# Designing a nanobody against an RloB domain-containing protein

A glutamate in a loop stands out on the target, an RloB domain-containing protein from Gammaproteobacteria: three residues of our starting nanobody (VHH) form hydrogen bonds to it. The structures and binding effects described here may be plausible, but all are computed and none is measured.

Target: MTKRKPPKAKLTALIVGEGSHDKAFLNHMKSIYDGRETGQKVTVDSADGGSPSDIIKSTIRKRHHADFDRRYILMDSDVGISHKDRKRAKSAGIELIISTPVCLEGMLLEIIGEAAFGTNQACKDALHPLLSGRPTMAKSYTEKFTKPILDGSAKSQIITLRNAIGNMKAK

Starting binder: QVQLVESGGGLVQPGRSLRLSCAASGYPISSFAMAWYRQAPGKQRELVASISILGRIKYADSVKGRFTISRDNGKNTVYLQMNSLKPEDTAVYYCNVGVGAYWGQGTQVTVSS

Backbone model:
């Protein structure tokens, strides 16, 4: 008797955050925009840290059982990304999403109407107390980063992410 | 679901004062940036005043020194105190919460002799 294989999502997407805070925010966005009707399966993961080159190389190697149809990396803007690394990402079909200004937390501050600060640590020190819990937990982002706030954001990074996770065409 | 109700608009003579209120329900206003926008007939909506979660306040140049934004978290209400009103302040005033995420229906302010 042959077991029937479960149906697969039409598309598979991988979104890799630079670190655990990026992953937590990406999982929060996934809880809002991913669903059965999107026609895709979204996997969120994080890199082990390292240079932009290391993050890109490790993302290329990520597999579950087959290659992902779409791949994205969310990484900070406070570290330069070489032309060689950008070409490597492009050749592998990876879209880079750069958190501006400064870092993830700087971008998130601007999304909720605050000014970002000049350093990664200053942005973290300002944002993290505004969360309802630890910054490594997706649920900590729910109070401030609601669907209407994310839907209305003009940040290109958020437009790209919500369209990617929701399997929507860019506007 | 955040709902916003503006009040306090009306017809006043130049030089007089009005205080606009925006009562929120659904979520505490302390969780969001708050702003007042206005739109005069035939013009684009413009920012009048904002107060961030961290308490940073901004005003349009045209209202600085005359208007004051404030909030009362206990009443879940944001205010716009408008002093020394001028005919060019005539507009529909909108309460905005969450950097454009939530809008009220607006309250008319008319400054005319």
């Amino acid at each position: 008797m042959t077991k029937r294989k479960p149906p697969k999502a039409k598309l598979t997407a991988l979104i890799v955050g630079e670190g655990s805070h990026d992953k937590a925010f990406l999982n929060h966005m996934k809880s809002i925009y991913d669903g059965r009707e999107t026609g895709q399966k979204v996997t969120v993961d994080s890199a082990d840290g390292g240079s932009p080159s290391d993050i890109i190389k490790s993302t290329i190697r990520k597999r579950h059982h087959a290659d992902f149809d779409r791949r994205y990396i969310l990484m900070d803007s406070d570290v330069g990304i070489s032309h060689k690394d950008r070409k490597r990402a492009k050749s592998a079909g990876i879209e880079l999403i750069i958190s501006t200004p400064v870092c993830l937390e700087g971008m998130l501050l601007e999304i909720i109407g605050e000014a970002a600060f000049g350093t990664n640590q200053a942005c973290k020190d300002a944002l993290h107390p505004l969360l309802s819990g630890r910054p490594t937990m997706a649920k900590s982002y729910t109070e401030k980063f609601t669907k209407p706030i994310l839907d209305g954001s003009a940040k290109s990074q958020i437009i790209t992410l919500r369209n990617a996770i929701g399997n929507m065409k860019a506007k | 679901q955040v709902q916003l109700v503006e009040s306090g608009g009306g017809l006043v003579q130049p030089g007089r004062s009005l205080r606009l209120s925006c009562a929120a329900s659904g979520y505490p206003i302390s969780s969001f940036a708050m702003a007042w926008y206005r739109q005069a007939p035939g013009k684009q909506r413009e920012l009048v005043a904002s107060i961030s979660i961290l308490g940073r306040i901004k005003y349009a140049d045209s209202v600085k020194g005359r208007f004051t934004i404030s909030r009362d978290n206990g009443k879940n209400t944001v205010y716009l105190q408008m002093n020394s009103l001028k005919p060019e302040d005539t507009a529909v005033y909108y309460c905005n919460v969450g950097v454009g995420a939530y809008w009220g229906q607006g309250t008319q302010v008319t400054v005319s002799s």

Numbering is sequential along each chain. The glutamate is target E114, and its partners in the binder's CDR2 loop are S52 and the backbones of I53 and L54. In CDR1, binder S31 hydrogen-bonds to target E143. CDR3 rests against target I112, T146, P148 and I149.

All mutations are in the binder. Each variant is made from the best design so far, the parent, and compared with it.

## 1. L54V and R56E

Set against the parent, this variant shows far weaker predicted binding. In the parent, L54 lies against target E114 and R56 against target A115; the variant has no reliable docked structure. A new negative charge near E114 could be unfavorable, though the two mutations are not separated here.

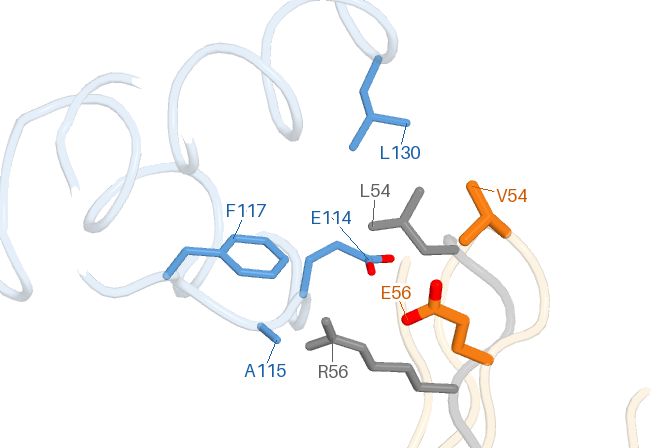
L54V and R56E near target E114, A115, F117 and L130, with old side chains in gray, new ones in orange and target residues in blue. Dashes in these pictures mark polar contacts in a single prediction; the discussion ignores those that don't recur across predictions.

## 2. Y27M and M34T

This pair is predicted to enhance affinity, and the variant becomes the parent. Neither CDR1 position keeps a steady hold on the target before or after, so contacts do not explain the gain. An indirect effect on loop shape is possible.

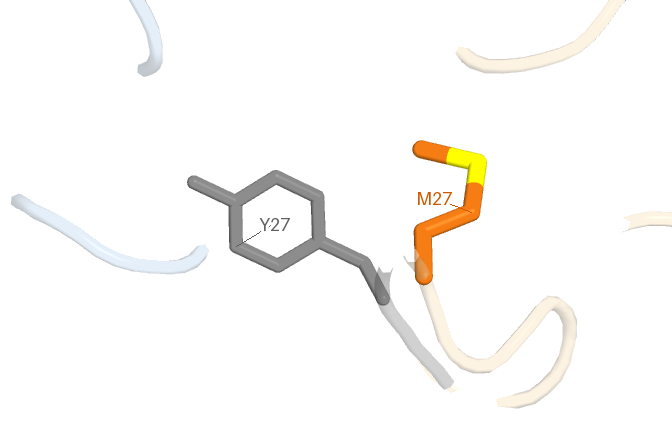
Y27M, with no target residue close enough to be drawn.

## 3. L54V and V99P

With these mutations, the binder is expected to bind more tightly, and both are carried forward. V54 preserves the backbone hydrogen bond and packing with target E114, P99 takes over valine's contact with target I112, and binder I53 now also packs against E114.

Proline restricts the backbone and may steady CDR3, but either mutation could supply the gain. Valine's acceptability at 54 makes R56E the likelier problem in variant 1.

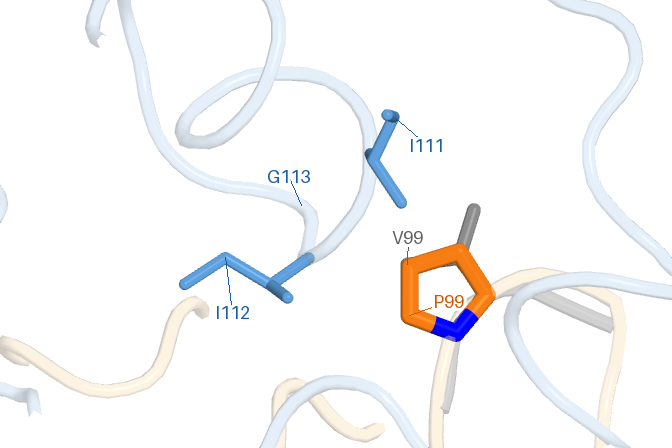
V99P beside target I111, I112 and G113.

## 4. G100Y

The G100Y variant's predicted engagement with the target fades sharply. G100 in CDR3 only grazes target P148 and G152, whereas tyrosine packs against G152. An added contact need not help: the ring may crowd the surface, or the loop may need glycine's backbone freedom.

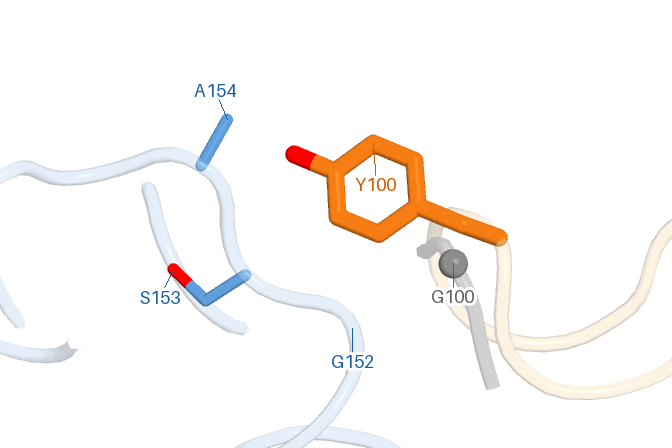
G100Y beside target G152, S153 and A154.

## 5. P99Y

The P99Y variant is computed to bind much less tightly than the parent. Proline sits against target I112, while tyrosine meets G113 instead. Trading a hydrophobic partner for a residue with no side chain is probably a poor exchange, and proline's rigidity is lost too.

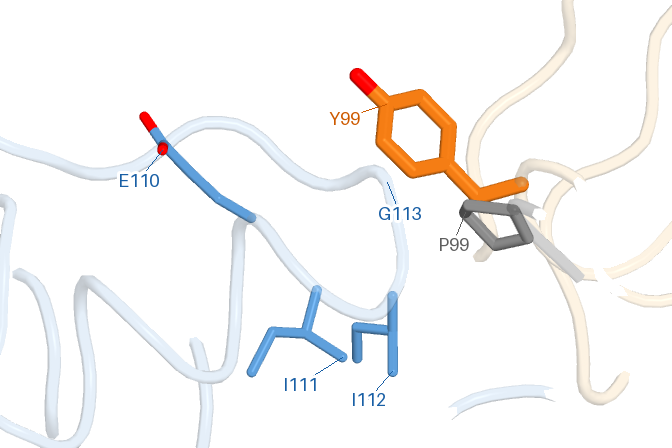
P99Y beside target E110, I111, I112 and G113.

## 6. R56I and A101Y

The binder bearing this pair falls far short of the parent in predicted binding. The parent's R56 just brushes target A115, while A101 nestles against target P148 and I149. No dependable pose emerges for the variant. Tyrosine may overfill the space occupied by alanine's methyl group, although R56I could contribute.

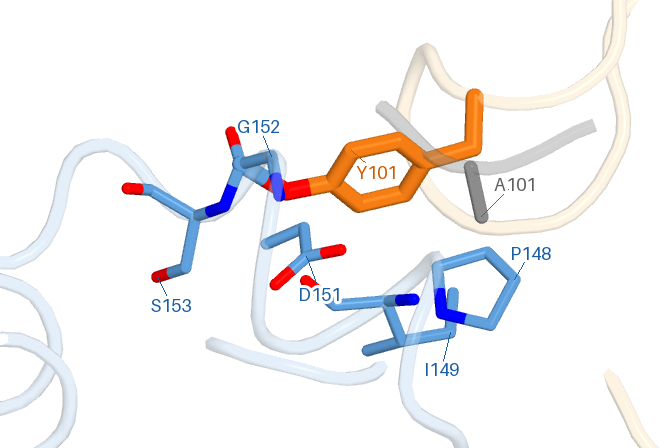
A101Y near target P148, I149, D151, G152 and S153.

## 7. S52Y and P99Y

Compared with the parent, this variant has greatly inferior predicted binding. Its placement is uncertain, so we cannot tell what replaces the hydrogen bond from S52 to target E114 or the contact of P99 with target I112. P99Y is already costly alone, which leaves the effect of S52Y unresolved.

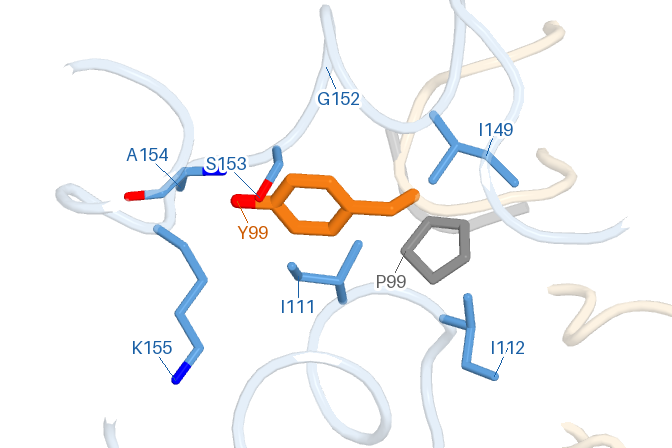
P99Y laid onto the earlier design's pose, near target I111, I112, I149 and G152.

## 8. S31D and I53G

The prediction for this pair is a large drop in affinity. In the parent, S31 hydrogen-bonds to target E143, and I53 packs against target I112, E114 and K144. The variant cannot be placed with confidence. Aspartate may repel E143, and glycine removes a well-connected side chain; either could be responsible.

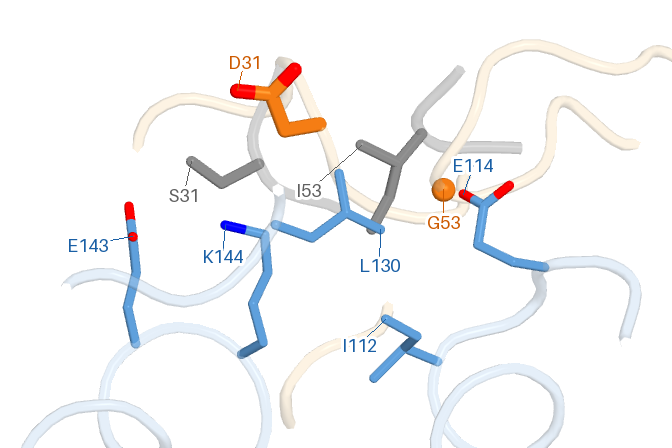
I53G and S31D laid onto the earlier design's pose, near target I112, E114, E143 and K144.

## 9. P99L

With P99L, the binder is expected to bind far less tightly. Leucine keeps the contact with target I112 and extends to G113, so touching I112 is not enough. As with tyrosine, extra bulk or a less constrained backbone may be the cost.

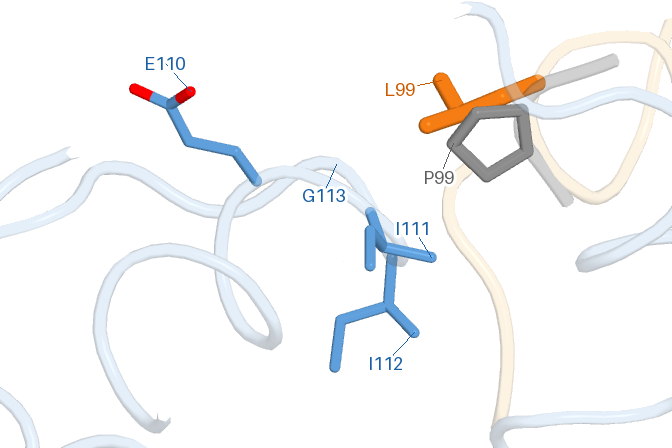
P99L beside target E110, I111, I112 and G113.

## 10. Y102W

Predicted engagement with the target strengthens with Y102W, and this variant becomes the parent. In CDR3, tyrosine hydrogen-bonds to target T146 and leans on P148. Tryptophan gives up the hydrogen bond and packs against both residues. Its broader ring plausibly covers this patch well enough to outweigh the lost polar interaction.

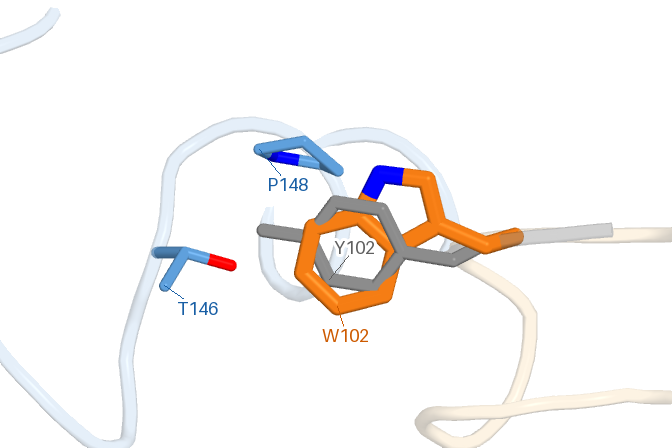
Y102W beside target T146 and P148.

## 11. S31R and G98Y

According to the prediction, this variant should bind far more weakly than the parent. S31 has its hydrogen bond to target E143, and G98 lies at the fringe of target I149; with both enlarged, no trustworthy complex results. Arginine might seem a natural partner for glutamate, but either new side chain may lack room.

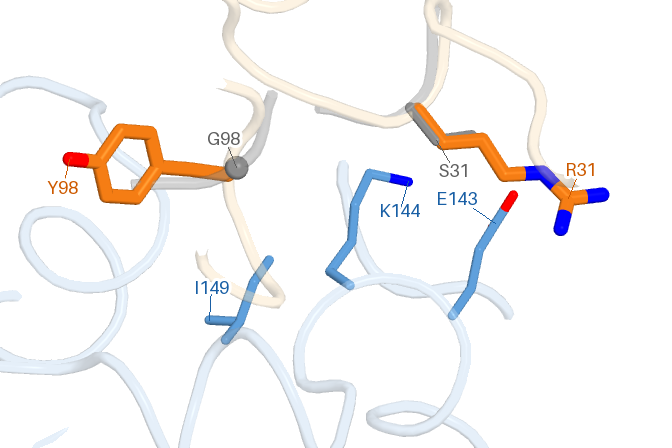
G98Y and S31R laid onto the earlier design's pose, near target E143, K144 and I149.

## 12. S31T and I53T

The binder carrying these threonines greatly underperforms the parent in predicted binding. T31 touches target E143 but loses serine's hydrogen bond. T53 keeps its backbone bond to target E114 and adds another hydrogen bond there, yet loses isoleucine's packing against I112, E114 and K144.

Binder V54 also lets go of E114, while P99 picks up target G113. One new polar contact apparently cannot repay these losses, though we cannot apportion them between the mutations.

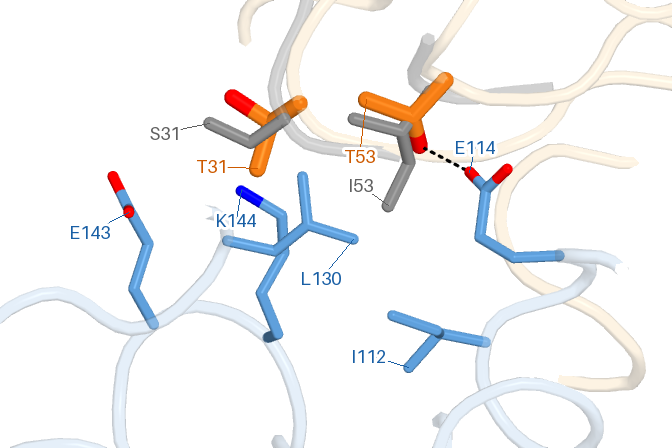
I53T and S31T near target I112, E114, L130, E143 and K144.

## 13. V54K

Set against the parent, V54K is predicted to bind less well. Valine packs against target E114 and bonds to it through the backbone. Lysine loses both interactions, instead hydrogen-bonding to the backbone of target A126 and touching L130. It forms no salt bridge with E114, and its new partners seem to be poorer substitutes.

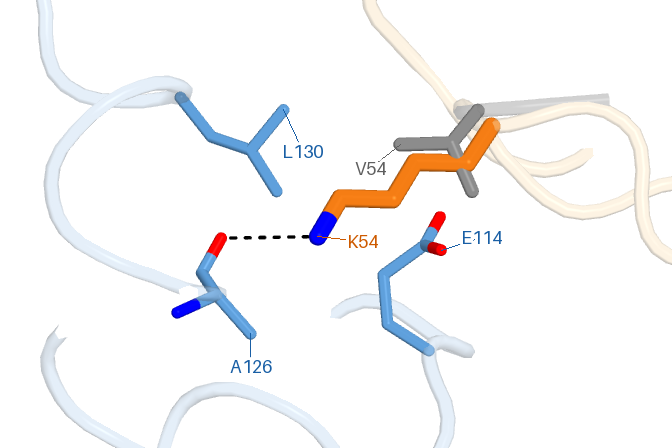
V54K near target E114, A126 and L130.

## 14. I53V and A101N

These mutations are predicted to reduce affinity severely, and the variant has no convincing pose. Valine shortens the side chain that spans target I112, E114 and K144. Asparagine puts a polar amide where alanine meets nonpolar target P148 and I149. Both could weaken hydrophobic packing.

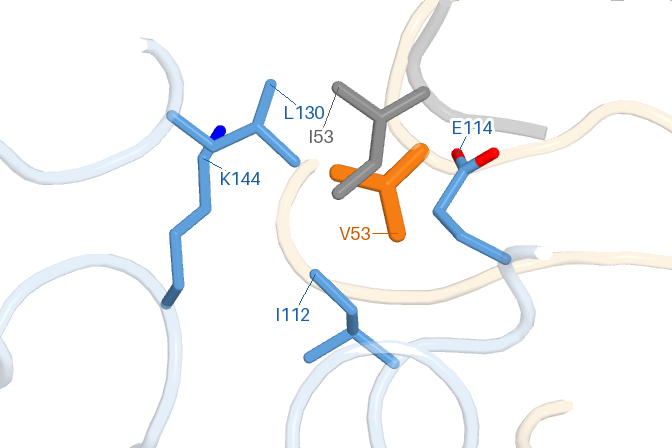
I53V near target I112, E114, L130 and K144.

## 15. A33S and P99V

With this pair, the binder is expected to bind less tightly. Position 33 in CDR1 skims target I112 and G113 as either alanine or serine, and the restored V99 packs against I112 as proline does. The contacts offer no explanation. The result fits a benefit from proline's rigidity, but A33S may also matter.

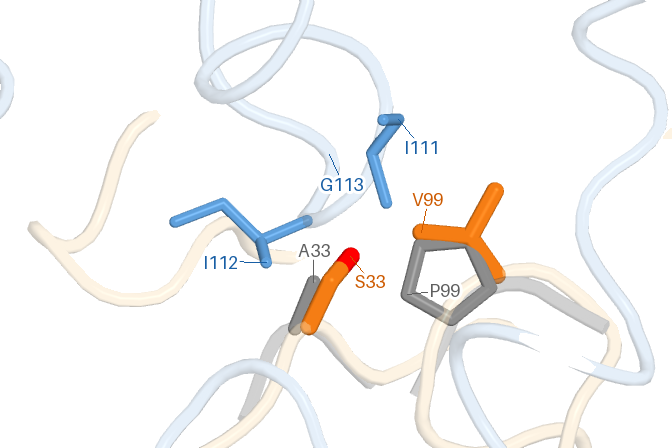
P99V and A33S near target I111, I112 and G113.

## 16. S31R and A101W

This variant's predicted engagement falls away steeply, leaving no credible binding mode. The mutations replace two small contact residues: S31 at target E143, and A101 at target P148 and I149. Crowding would fit the earlier results with R31 and Y101, but neither position is tested alone.

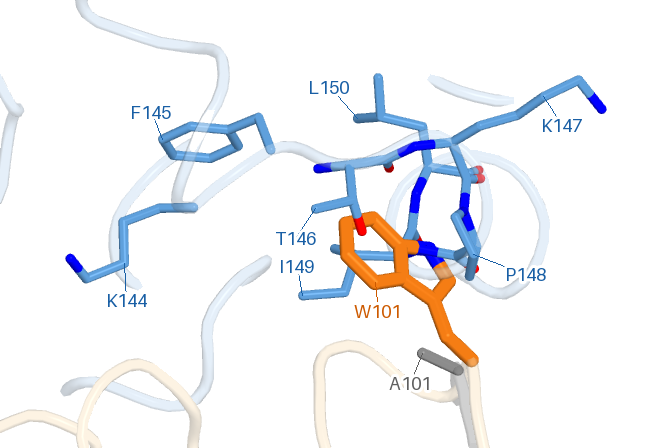
A101W laid onto the earlier design's pose, near target T146, K147, P148 and I149.

## 17. P99I

The P99I variant should, by prediction, bind much less tightly than the parent. Like tyrosine, isoleucine leaves target I112 for G113. Hydrophobicity alone evidently does not suffice: the position seems to need a compact residue, perhaps one that also fixes the loop's shape.

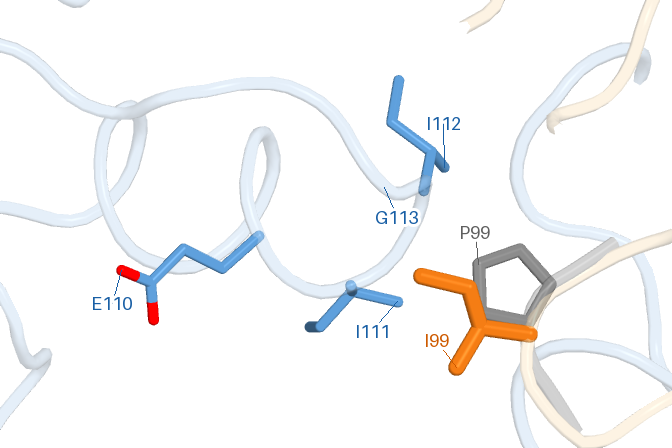
P99I beside target E110, I111, I112 and G113.

## What this target wants

The best design is variant 10, which carries Y27M, M34T, L54V, V99P and Y102W. Its modelled interface is confident, and its predicted binding is far better than that of the starting nanobody.

Final binder: QVQLVESGGGLVQPGRSLRLSCAASGMPISSFATAWYRQAPGKQRELVASISIVGRIKYADSVKGRFTISRDNGKNTVYLQMNSLKPEDTAVYYCNVGPGAWWGQGTQVTVSS

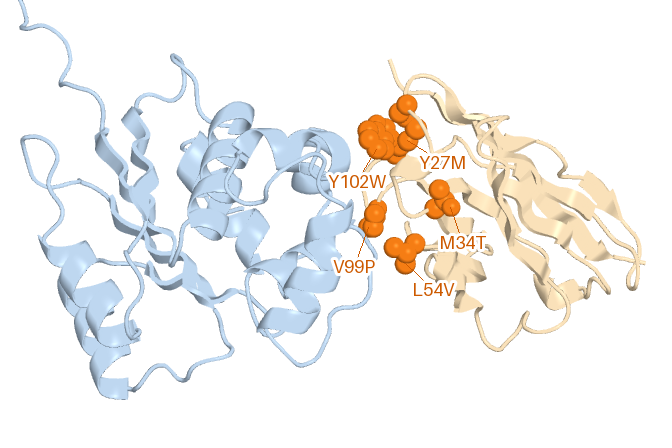
The final complex, with the target in pale blue, the binder in pale orange and side chains that differ from the start as orange spheres.

Around target E114, the predictions favor keeping the hydrogen bonds from binder S52 and the backbones of I53 and V54. Isoleucine at 53 also supplies packing against target I112 and K144, and position 54 does better with valine than with lysine. Nearby, a small hydroxyl-bearing residue, binder S31, suits target E143.

Along the target's nonpolar surface, they favor a compact proline at binder position 99 against I112, a small alanine at 101 against P148 and I149, and a broad tryptophan at 102 over T146 and P148. Binder F32 adds aromatic packing against target T146 and I149. M27 and T34 are worth retaining together, although they make no steady contact.

The clearest things to avoid in the binder are larger side chains at 99, tyrosine in place of G100, and lysine at 54. Paired mutations suggest, less firmly, avoiding bulk at 31, 98 and 101, a smaller or polar residue at 53, and negative charge at 31 or 56. Of the aromatic substitutions tried, only the one at 102 improves predicted binding.